# Reading the Interface of a Minibinder for an HTH cro/C1-Type Protein

Our target is an HTH cro/C1-type domain-containing protein from Bacillota, or possibly one domain of it. The binder is a helical miniprotein of 94 residues.

Target sequence: MKLDRIKLITEMARRRMTVVEMAKITGISRVTITNVRSGKSCSAAVGYAIAKALNMDPADLLETTED

Starting binder: SKSRQELAAEKFLRVARKGASAKNAEEIARLADELERVFAGRPDLRDDVAFIKDYVRQWLAGEVSDEKQRKVLVNVLRTIVEKLRKEREAAEAQ

Modelled complex:
């Protein structure tokens, strides 16, 4: 799963949610969250947990690329 | 040459890109079952495959729109295909 990097950063900022706080809510490591925020892909479980922490549908956080 | 896993994921990705509809619902369900069987030997991708199966189940139950289902399936399947392509290319480059 690959998230929209900019949308993820923006939505965390809107909620004043730090990487530390996201890690606490989701149980995901800070390193993993930082990597995802930099644009690296993640497992579907990680992406789903991040979206849930933001109270968002995963479909609304995905990187959208049409071929 | 491409593994059974890579071929199965590419096939499902091609179908997922066409979009979901009542016409191809049975095909999508069969492809999800096939993906689970073919990936039984890949514990590193088991959670992604289980997610795909559960998401297809939710879509068939009317809990997820056709557009959302397409977006999620294409995103996850593309990531799987890219991972497997990189693995094959790395093995071939030695």
């Amino acid at each position: 799963m690959k998230l929209d990097r900019i949308k993820l950063i923006t939505e965390m900022a809107r909620r004043r949610m730090t990487v530390v706080e996201m890690a606490k809510i989701t149980g995901i490591s800070r390193v993993t969250i930082t990597n995802v925020r930099s644009g690296k892909s993640c497992s579907a479980a990680v992406g789903y947990a991040i979206a849930k922490a933001l109270n968002m549908d995963p479909a609304d956080l995905l990187e959208t690329t049409e071929d | 040459s491409k593994s059974r896993q890579e071929l199965a994921a590419e096939k499902f990705l091609r179908v997922a890109r066409k979009g979901a509809s009542a016409k191809n619902a049975e095909e999508i369900a069969r492809l999800a079952d096939e993906l689970e069987r073919v990936f039984a030997g890949r514990p590193d991708l088991r959670d992604d495959v289980a997610f795909i199966k559960d998401y297809v189940r939710q879509w068939l139950a009317g809990e997820v729109s056709d557009e959302k289902q397409r977006k999620v399936l294409v995103n996850v399947l593309r990531t799987i295909v890219e991972k497997l392509r990189k693995e094959r290319e790395a093995a071939e480059a030695q």

The site brings together the target's first residues, Met1 and Lys2, a helix bearing Ala44 and Tyr48, and an acidic stretch from Asp57 to Asp67 that includes Ala59 and Leu62. The binder meets it mainly with helices 3 and 4.

All the structures and binding effects here are computed predictions, not measurements. Each variant is made from the best design so far and compared with it. Substitutions are always in the binder.

## Variant 1

Problem: We change lysine 68 to glutamate and arginine 78 to histidine. Lys68 forms a salt bridge with target Asp57 and rests on Ala59; Arg78 hydrogen-bonds to target Thr65 and pairs with Asp67. Is stronger binding predicted?

Solution: No, predicted binding weakens, and we keep the starting design. No reliable complex emerges. Glu68 may be repelled by target Asp57, though the two substitutions cannot be separated.

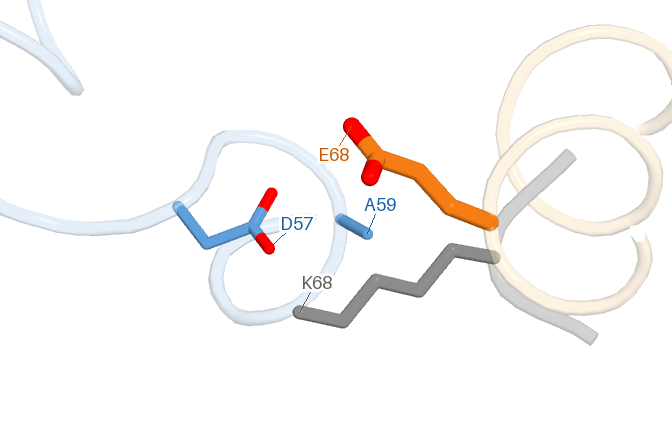
Lysine 68 to glutamate near target Asp57 and Ala59, with the old side chain gray, the new one orange and target residues blue. Dashes in these pictures mark polar contacts in a single prediction; a bond that most other predictions lack is treated as absent in the text.

## Variant 2

Problem: Now take arginine 78 to lysine, changing the partner of target Thr65 and Asp67. Does this weaken or strengthen the modelled association?

Solution: It does neither, so the starting design stays. Lysine retains the salt bridge with target Asp67 but loses the hydrogen bonds to Thr65, which apparently contribute little.

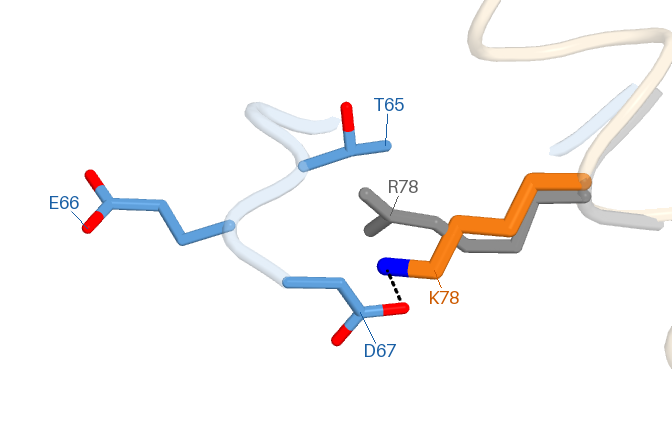
Arginine 78 to lysine beside target Thr65, Glu66 and Asp67.

## Variant 3

Problem: Binder Asp48, in helix 3, hydrogen-bonds to the backbone of target Ala44. True or false: aspartate 48 to threonine makes a weaker predicted binder.

Solution: True, it is predicted to be weaker, and we drop it. The binder finds no dependable placement. A carboxylate is well suited to accepting a backbone hydrogen bond, and short, branched threonine probably cannot stand in for it.

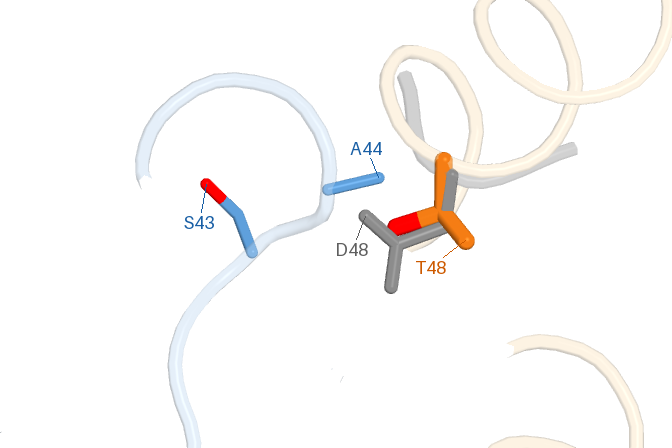
Aspartate 48 to threonine beside target Ser43 and Ala44.

## Variant 4

Problem: Consider arginine 17 to methionine, arginine 70 to valine and asparagine 75 to phenylalanine. The arginines pair with target Asp67 and Glu66, respectively. Asn75 hydrogen-bonds to the backbone of target Lys2 and Glu63 and touches Leu62. Is the predicted effect on affinity enhancing, neutral or detrimental?

Solution: Detrimental in the model, so the starting design stands. The docking becomes uncertain. None of the new side chains can reproduce those polar contacts, but we cannot tell which loss matters most.

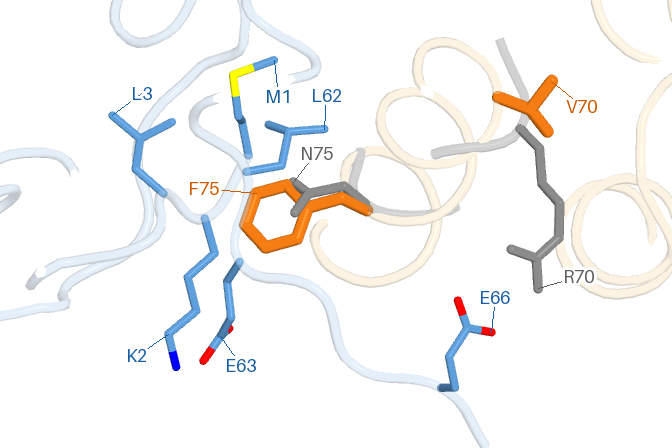
Asparagine 75 to phenylalanine and arginine 70 to valine, overlaid on the earlier pose near target Lys2, Leu62, Glu63 and Glu66.

## Variant 5

Problem: Binder Arg78 still engages target Thr65 and Asp67. Give me a call on arginine 78 to leucine: keep, cut or indifferent?

Solution: Indifferent; predicted binding is flat, and arginine stays. Leucine only grazes those two residues, while binder Val76 gains contact with target Ala44. The charge at 78 appears dispensable.

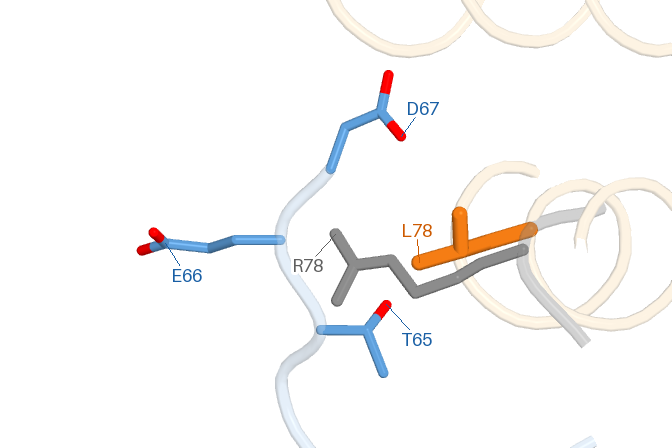
Arginine 78 to leucine beside target Thr65, Glu66 and Asp67.

## Variant 6

Problem: Try arginine 78 to serine, a much shorter side chain facing target Thr65 and Asp67. Should we expect stronger binding?

Solution: No; predicted binding roughly matches the starting design, which we retain. Serine makes no lasting contact, and the salt bridges from binder Arg17 to target Asp67 and binder Lys68 to target Asp57 also disappear. These charge pairs seem not to be what holds the complex together.

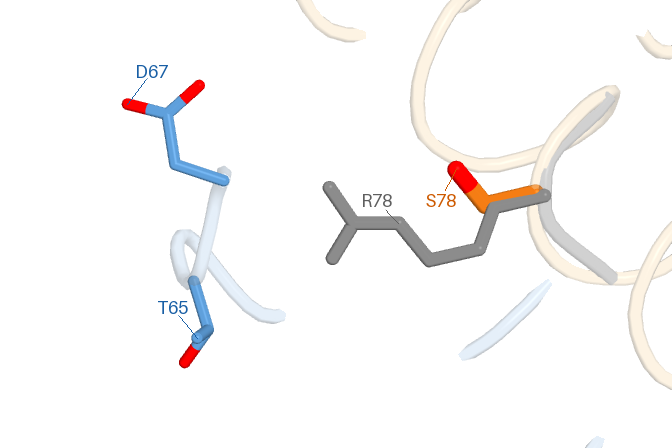
Arginine 78 to serine beside target Thr65 and Asp67.

## Variant 7

Problem: We change aspartate 48 to glutamate and aspartate 54 to tryptophan. Asp48 bonds to the backbone of target Ala44, while Asp54 has no regular partner on the target. Does the modelled association weaken or strengthen?

Solution: It strengthens, and both substitutions carry forward. Glu48 keeps the hydrogen bond and also lies against target Ser43 and Ala44. Trp54 meets target Tyr48, although binder Phe51 loses touch with target Met1. Longer reach and added aromatic packing are both plausible reasons, and neither is tested alone.

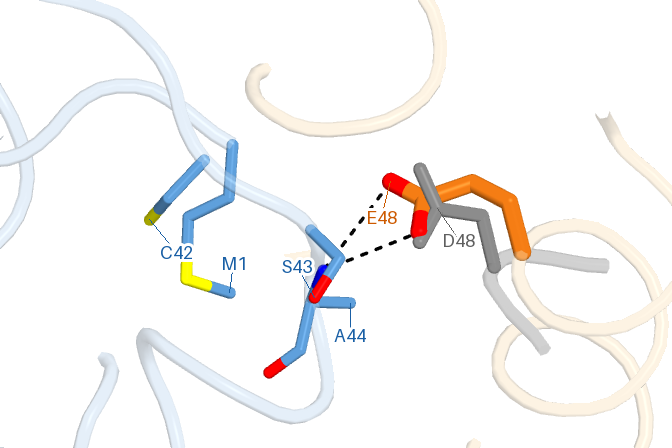
Aspartate 48 to glutamate among target Met1, Cys42, Ser43 and Ala44.

## Variant 8

Problem: Take phenylalanine 39 to alanine, lysine 68 to asparagine and glutamine 69 to methionine. Only Lys68 consistently contacts the target, at Asp57 and Ala59. True or false: this makes a weaker predicted binder.

Solution: False, it becomes a far stronger one in the model, and we adopt all three. Asn68 rests on target Ala59 without the salt bridge, and binder Lys71 joins it there. Glu48 loses its packing against target Ala44, while Ala39 and Met69 make no persistent target contact. These contacts do not explain so large a gain, and no single substitution earns the credit.

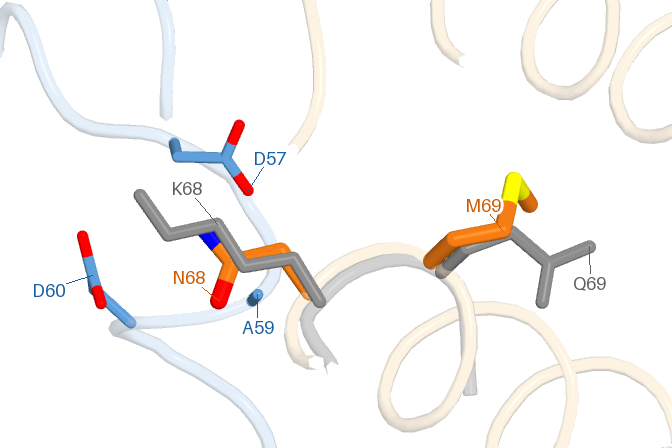
Lysine 68 to asparagine and glutamine 69 to methionine near target Asp57, Ala59 and Asp60.

## Variant 9

Problem: Binder Phe51 sits against target Ala44 and Tyr48. Classify the predicted effect of phenylalanine 51 to tryptophan: enhancing, neutral or detrimental?

Solution: Strongly enhancing in the model, making this the best design so far. Trp51 keeps both contacts and adds target Ala45, and binder Glu48 settles against target Ala44 again. Here one substitution is responsible. The small alanines probably leave room on this helix that the broader indole ring covers more fully.

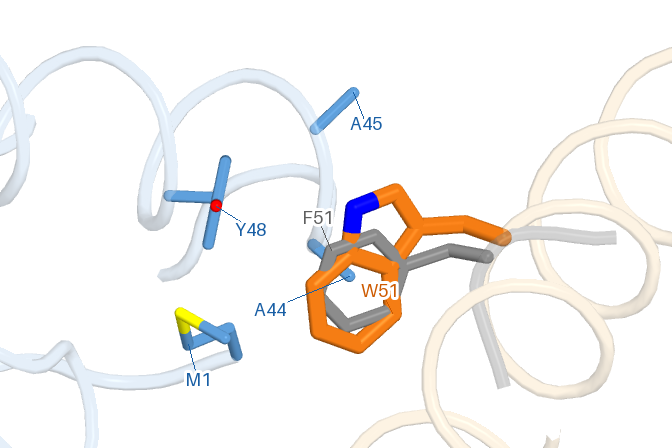
Phenylalanine 51 to tryptophan among target Met1, Ala44, Ala45 and Tyr48.

## Variant 10

Problem: Glu48 contacts target Ser43 and Ala44, and binder Thr79 hydrogen-bonds to the backbone of target Met1. What is your call on glutamate 48 to lysine with threonine 79 to glycine: keep, cut or indifferent?

Solution: Cut; predicted binding worsens sharply. No credible complex forms. Lysine cannot accept a hydrogen bond as glutamate does, and glycine removes the hydroxyl and may loosen helix 4. Either could be responsible.

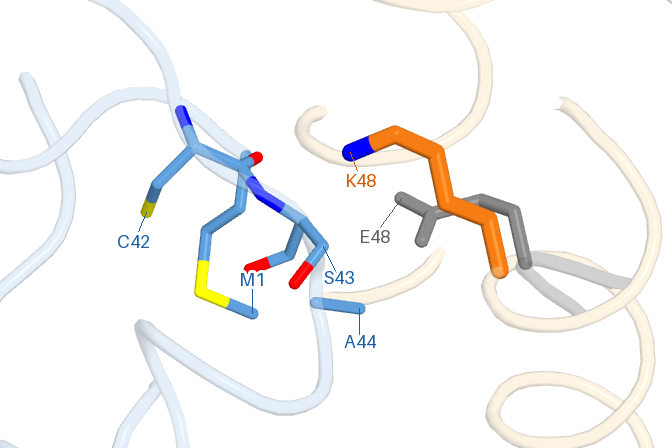
Glutamate 48 to lysine, overlaid on the earlier pose near target Ser43 and Ala44.

## Variant 11

Problem: Next come glutamate 48 to phenylalanine and asparagine 75 to leucine. Glu48 bonds to the backbone of target Ala44. Asn75 now bonds to the backbone of target Lys2 and touches Met1 and Leu62. Is stronger binding predicted?

Solution: No, predicted binding weakens greatly, and we discard the pair. The model cannot place the binder with confidence. Both new side chains are nonpolar, so they probably leave target backbone groups without hydrogen-bond partners.

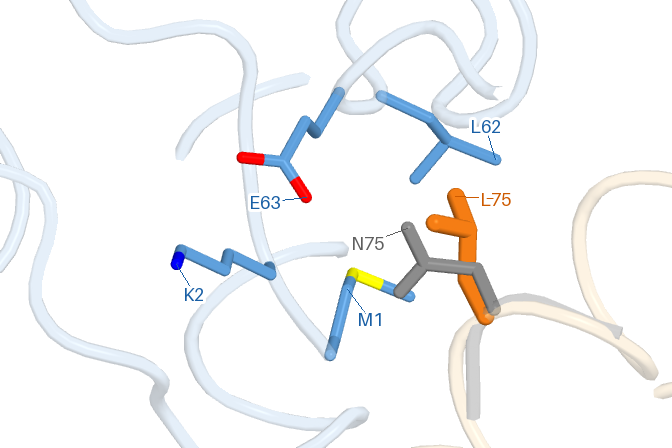
Asparagine 75 to leucine, overlaid on the earlier pose near target Met1, Lys2, Leu62 and Glu63.

## Variant 12

Problem: We change arginine 17 to lysine, asparagine 68 to aspartate and arginine 70 to isoleucine. Arg17 pairs with target Asp67, Asn68 touches target Ala59, and Arg70 no longer holds a target contact. Does the modelled association weaken or strengthen?

Solution: It weakens severely, so none is kept. The binding geometry is unresolved. Like Glu68 earlier, Asp68 would bring negative charge near target Asp57. Repulsion fits both results, although each involves other substitutions.

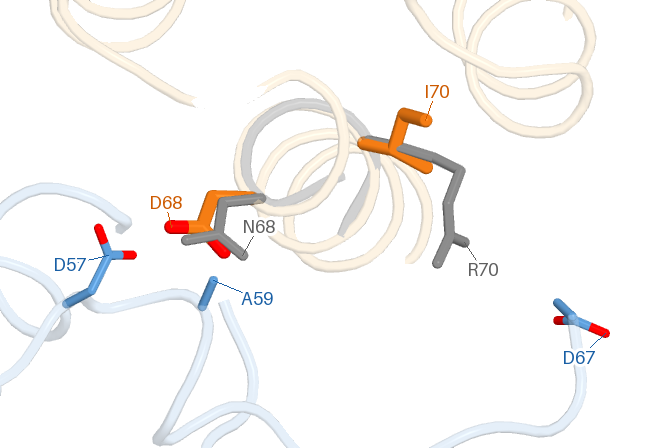
Asparagine 68 to aspartate and arginine 70 to isoleucine, overlaid on the earlier pose near target Asp57, Ala59 and Asp67.

## Variant 13

Problem: Binder Tyr55 just brushes target Asp57 and Pro58, while binder Val76 lies against target Met1 and Ala44. True or false: tyrosine 55 to phenylalanine with valine 76 to alanine makes a weaker predicted binder.

Solution: True, predicted binding falls, and we leave both behind. The binder docks differently, with Phe55 against target Ile9 and Ala13 and Ala76 out of steady contact. Losing valine's bulk or tyrosine's hydroxyl may undermine the earlier arrangement.

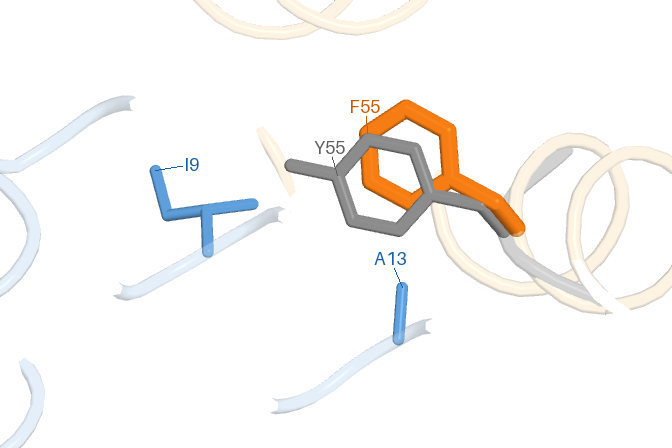
Tyrosine 55 to phenylalanine near target Ile9 and Ala13, with the old binder overlaid on the new pose.

## Variant 14

Problem: Now change only tyrosine 55 to glutamine, at its light contact with target Asp57 and Pro58. Is the predicted effect enhancing, neutral or detrimental?

Solution: Strongly detrimental in the model, so tyrosine stays. No trustworthy placement remains. The faint target contacts do not account for this; perhaps tyrosine supports the binder's own helix packing.

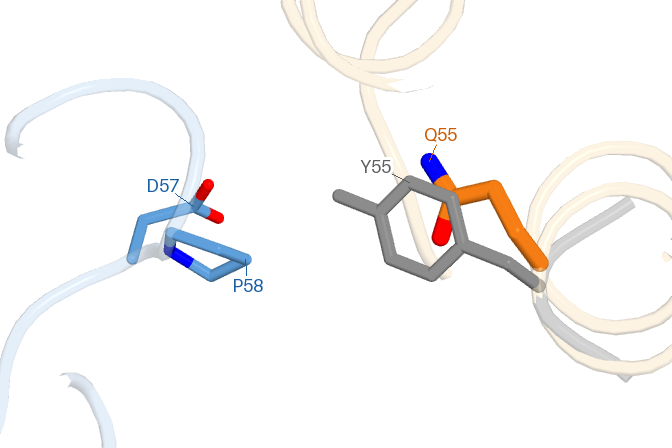
Tyrosine 55 to glutamine, overlaid on the earlier pose near target Asp57 and Pro58.

## Variant 15

Problem: Consider glutamate 48 to lysine, valine 72 to threonine and arginine 78 to glutamate. Glu48 contacts target Ser43 and Ala44, Val72 touches target Ala59, and Arg78 bonds to target Thr65. Keep, cut or indifferent?

Solution: Cut; predicted binding is much worse, with no convincing complex. Lys48 again removes a hydrogen-bond acceptor, Thr72 adds polarity to a nonpolar contact, and Glu78 brings negative charge toward the target's acidic tail. Any of these might contribute.

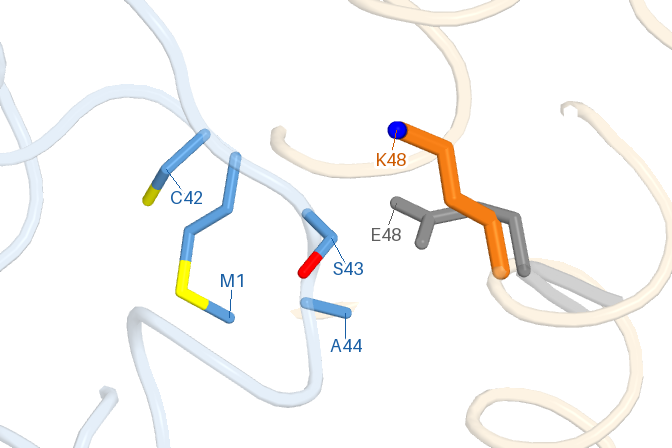
Glutamate 48 to lysine, overlaid on the earlier pose near target Met1, Cys42, Ser43 and Ala44.

## Variant 16

Problem: Take tryptophan 54 to phenylalanine, tyrosine 55 to arginine and asparagine 75 to isoleucine. Trp54 meets target Tyr48, Tyr55 skims target Asp57 and Pro58, and Asn75 contacts target Met1, Lys2 and Leu62. Should we expect stronger binding?

Solution: No, predicted binding drops steeply, and we reject the variant. Its docking is unreliable. Replacing Tyr55 is already costly alone, and the smaller ring at 54 and lost amide at 75 may add to the damage.

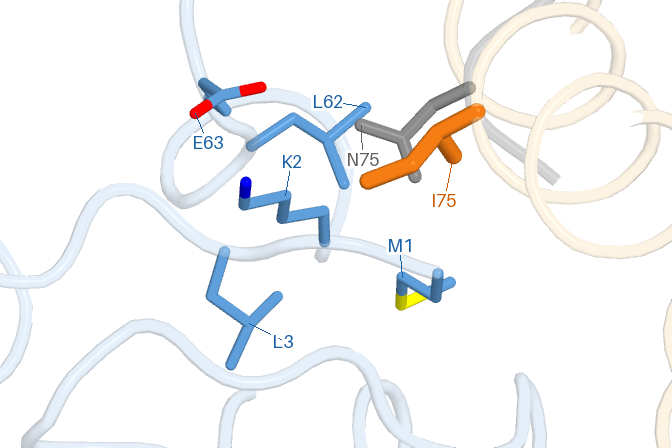
Asparagine 75 to isoleucine, overlaid on the earlier pose near target Met1, Lys2, Leu62 and Glu63.

## The overall best design

Variant 9 is the overall best, with a confidently modelled interface and far stronger predicted binding than the start. It carries the substitutions to Ala39, Glu48, Trp51, Trp54, Asn68 and Met69.

Final binder: SKSRQELAAEKFLRVARKGASAKNAEEIARLADELERVAAGRPDLRDEVAWIKWYVRQWLAGEVSDENMRKVLVNVLRTIVEKLRKEREAAEAQ

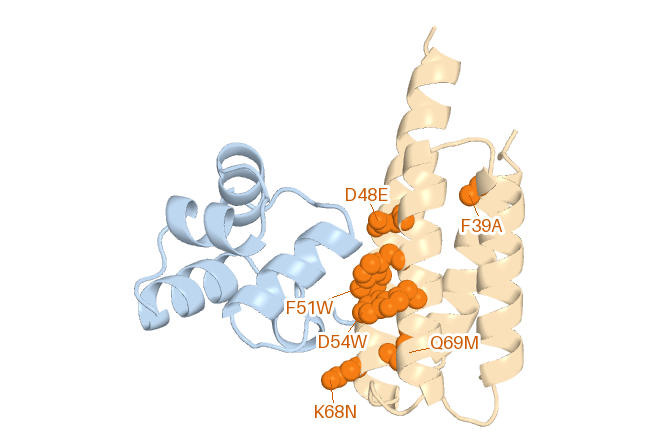
The whole final complex, with the target pale blue, the binder pale orange and side chains that differ from the start as orange spheres.

## What this target wants

On binder helix 3, the predictions favor large aromatics against the target's Ala44, Ala45 and Tyr48. Trp51 has the clearest support, while Trp54 is favored together with Glu48. Position 48 appears to need a carboxylate for the backbone of target Ala44. Tyr55 is worth preserving despite its slight contact.

On helix 4, the favored design places Asn68, Lys71 and Val72 against target Ala59, and Val76 against target Met1 and Ala44. Binder Asn75 and Thr79 supply hydrogen bonds to the backbone of target Lys2 and Met1. Salt bridges seem secondary: binder Arg17 still pairs with target Asp67, but position 78 accepts lysine, leucine or serine in the starting design.

The predictions argue against threonine at 48 and glutamine at 55, each tested alone. With less certainty, because these come in combinations, they also disfavor lysine or phenylalanine at 48, negative charge at 68, nonpolar residues at 75, and smaller side chains at 76 or 79.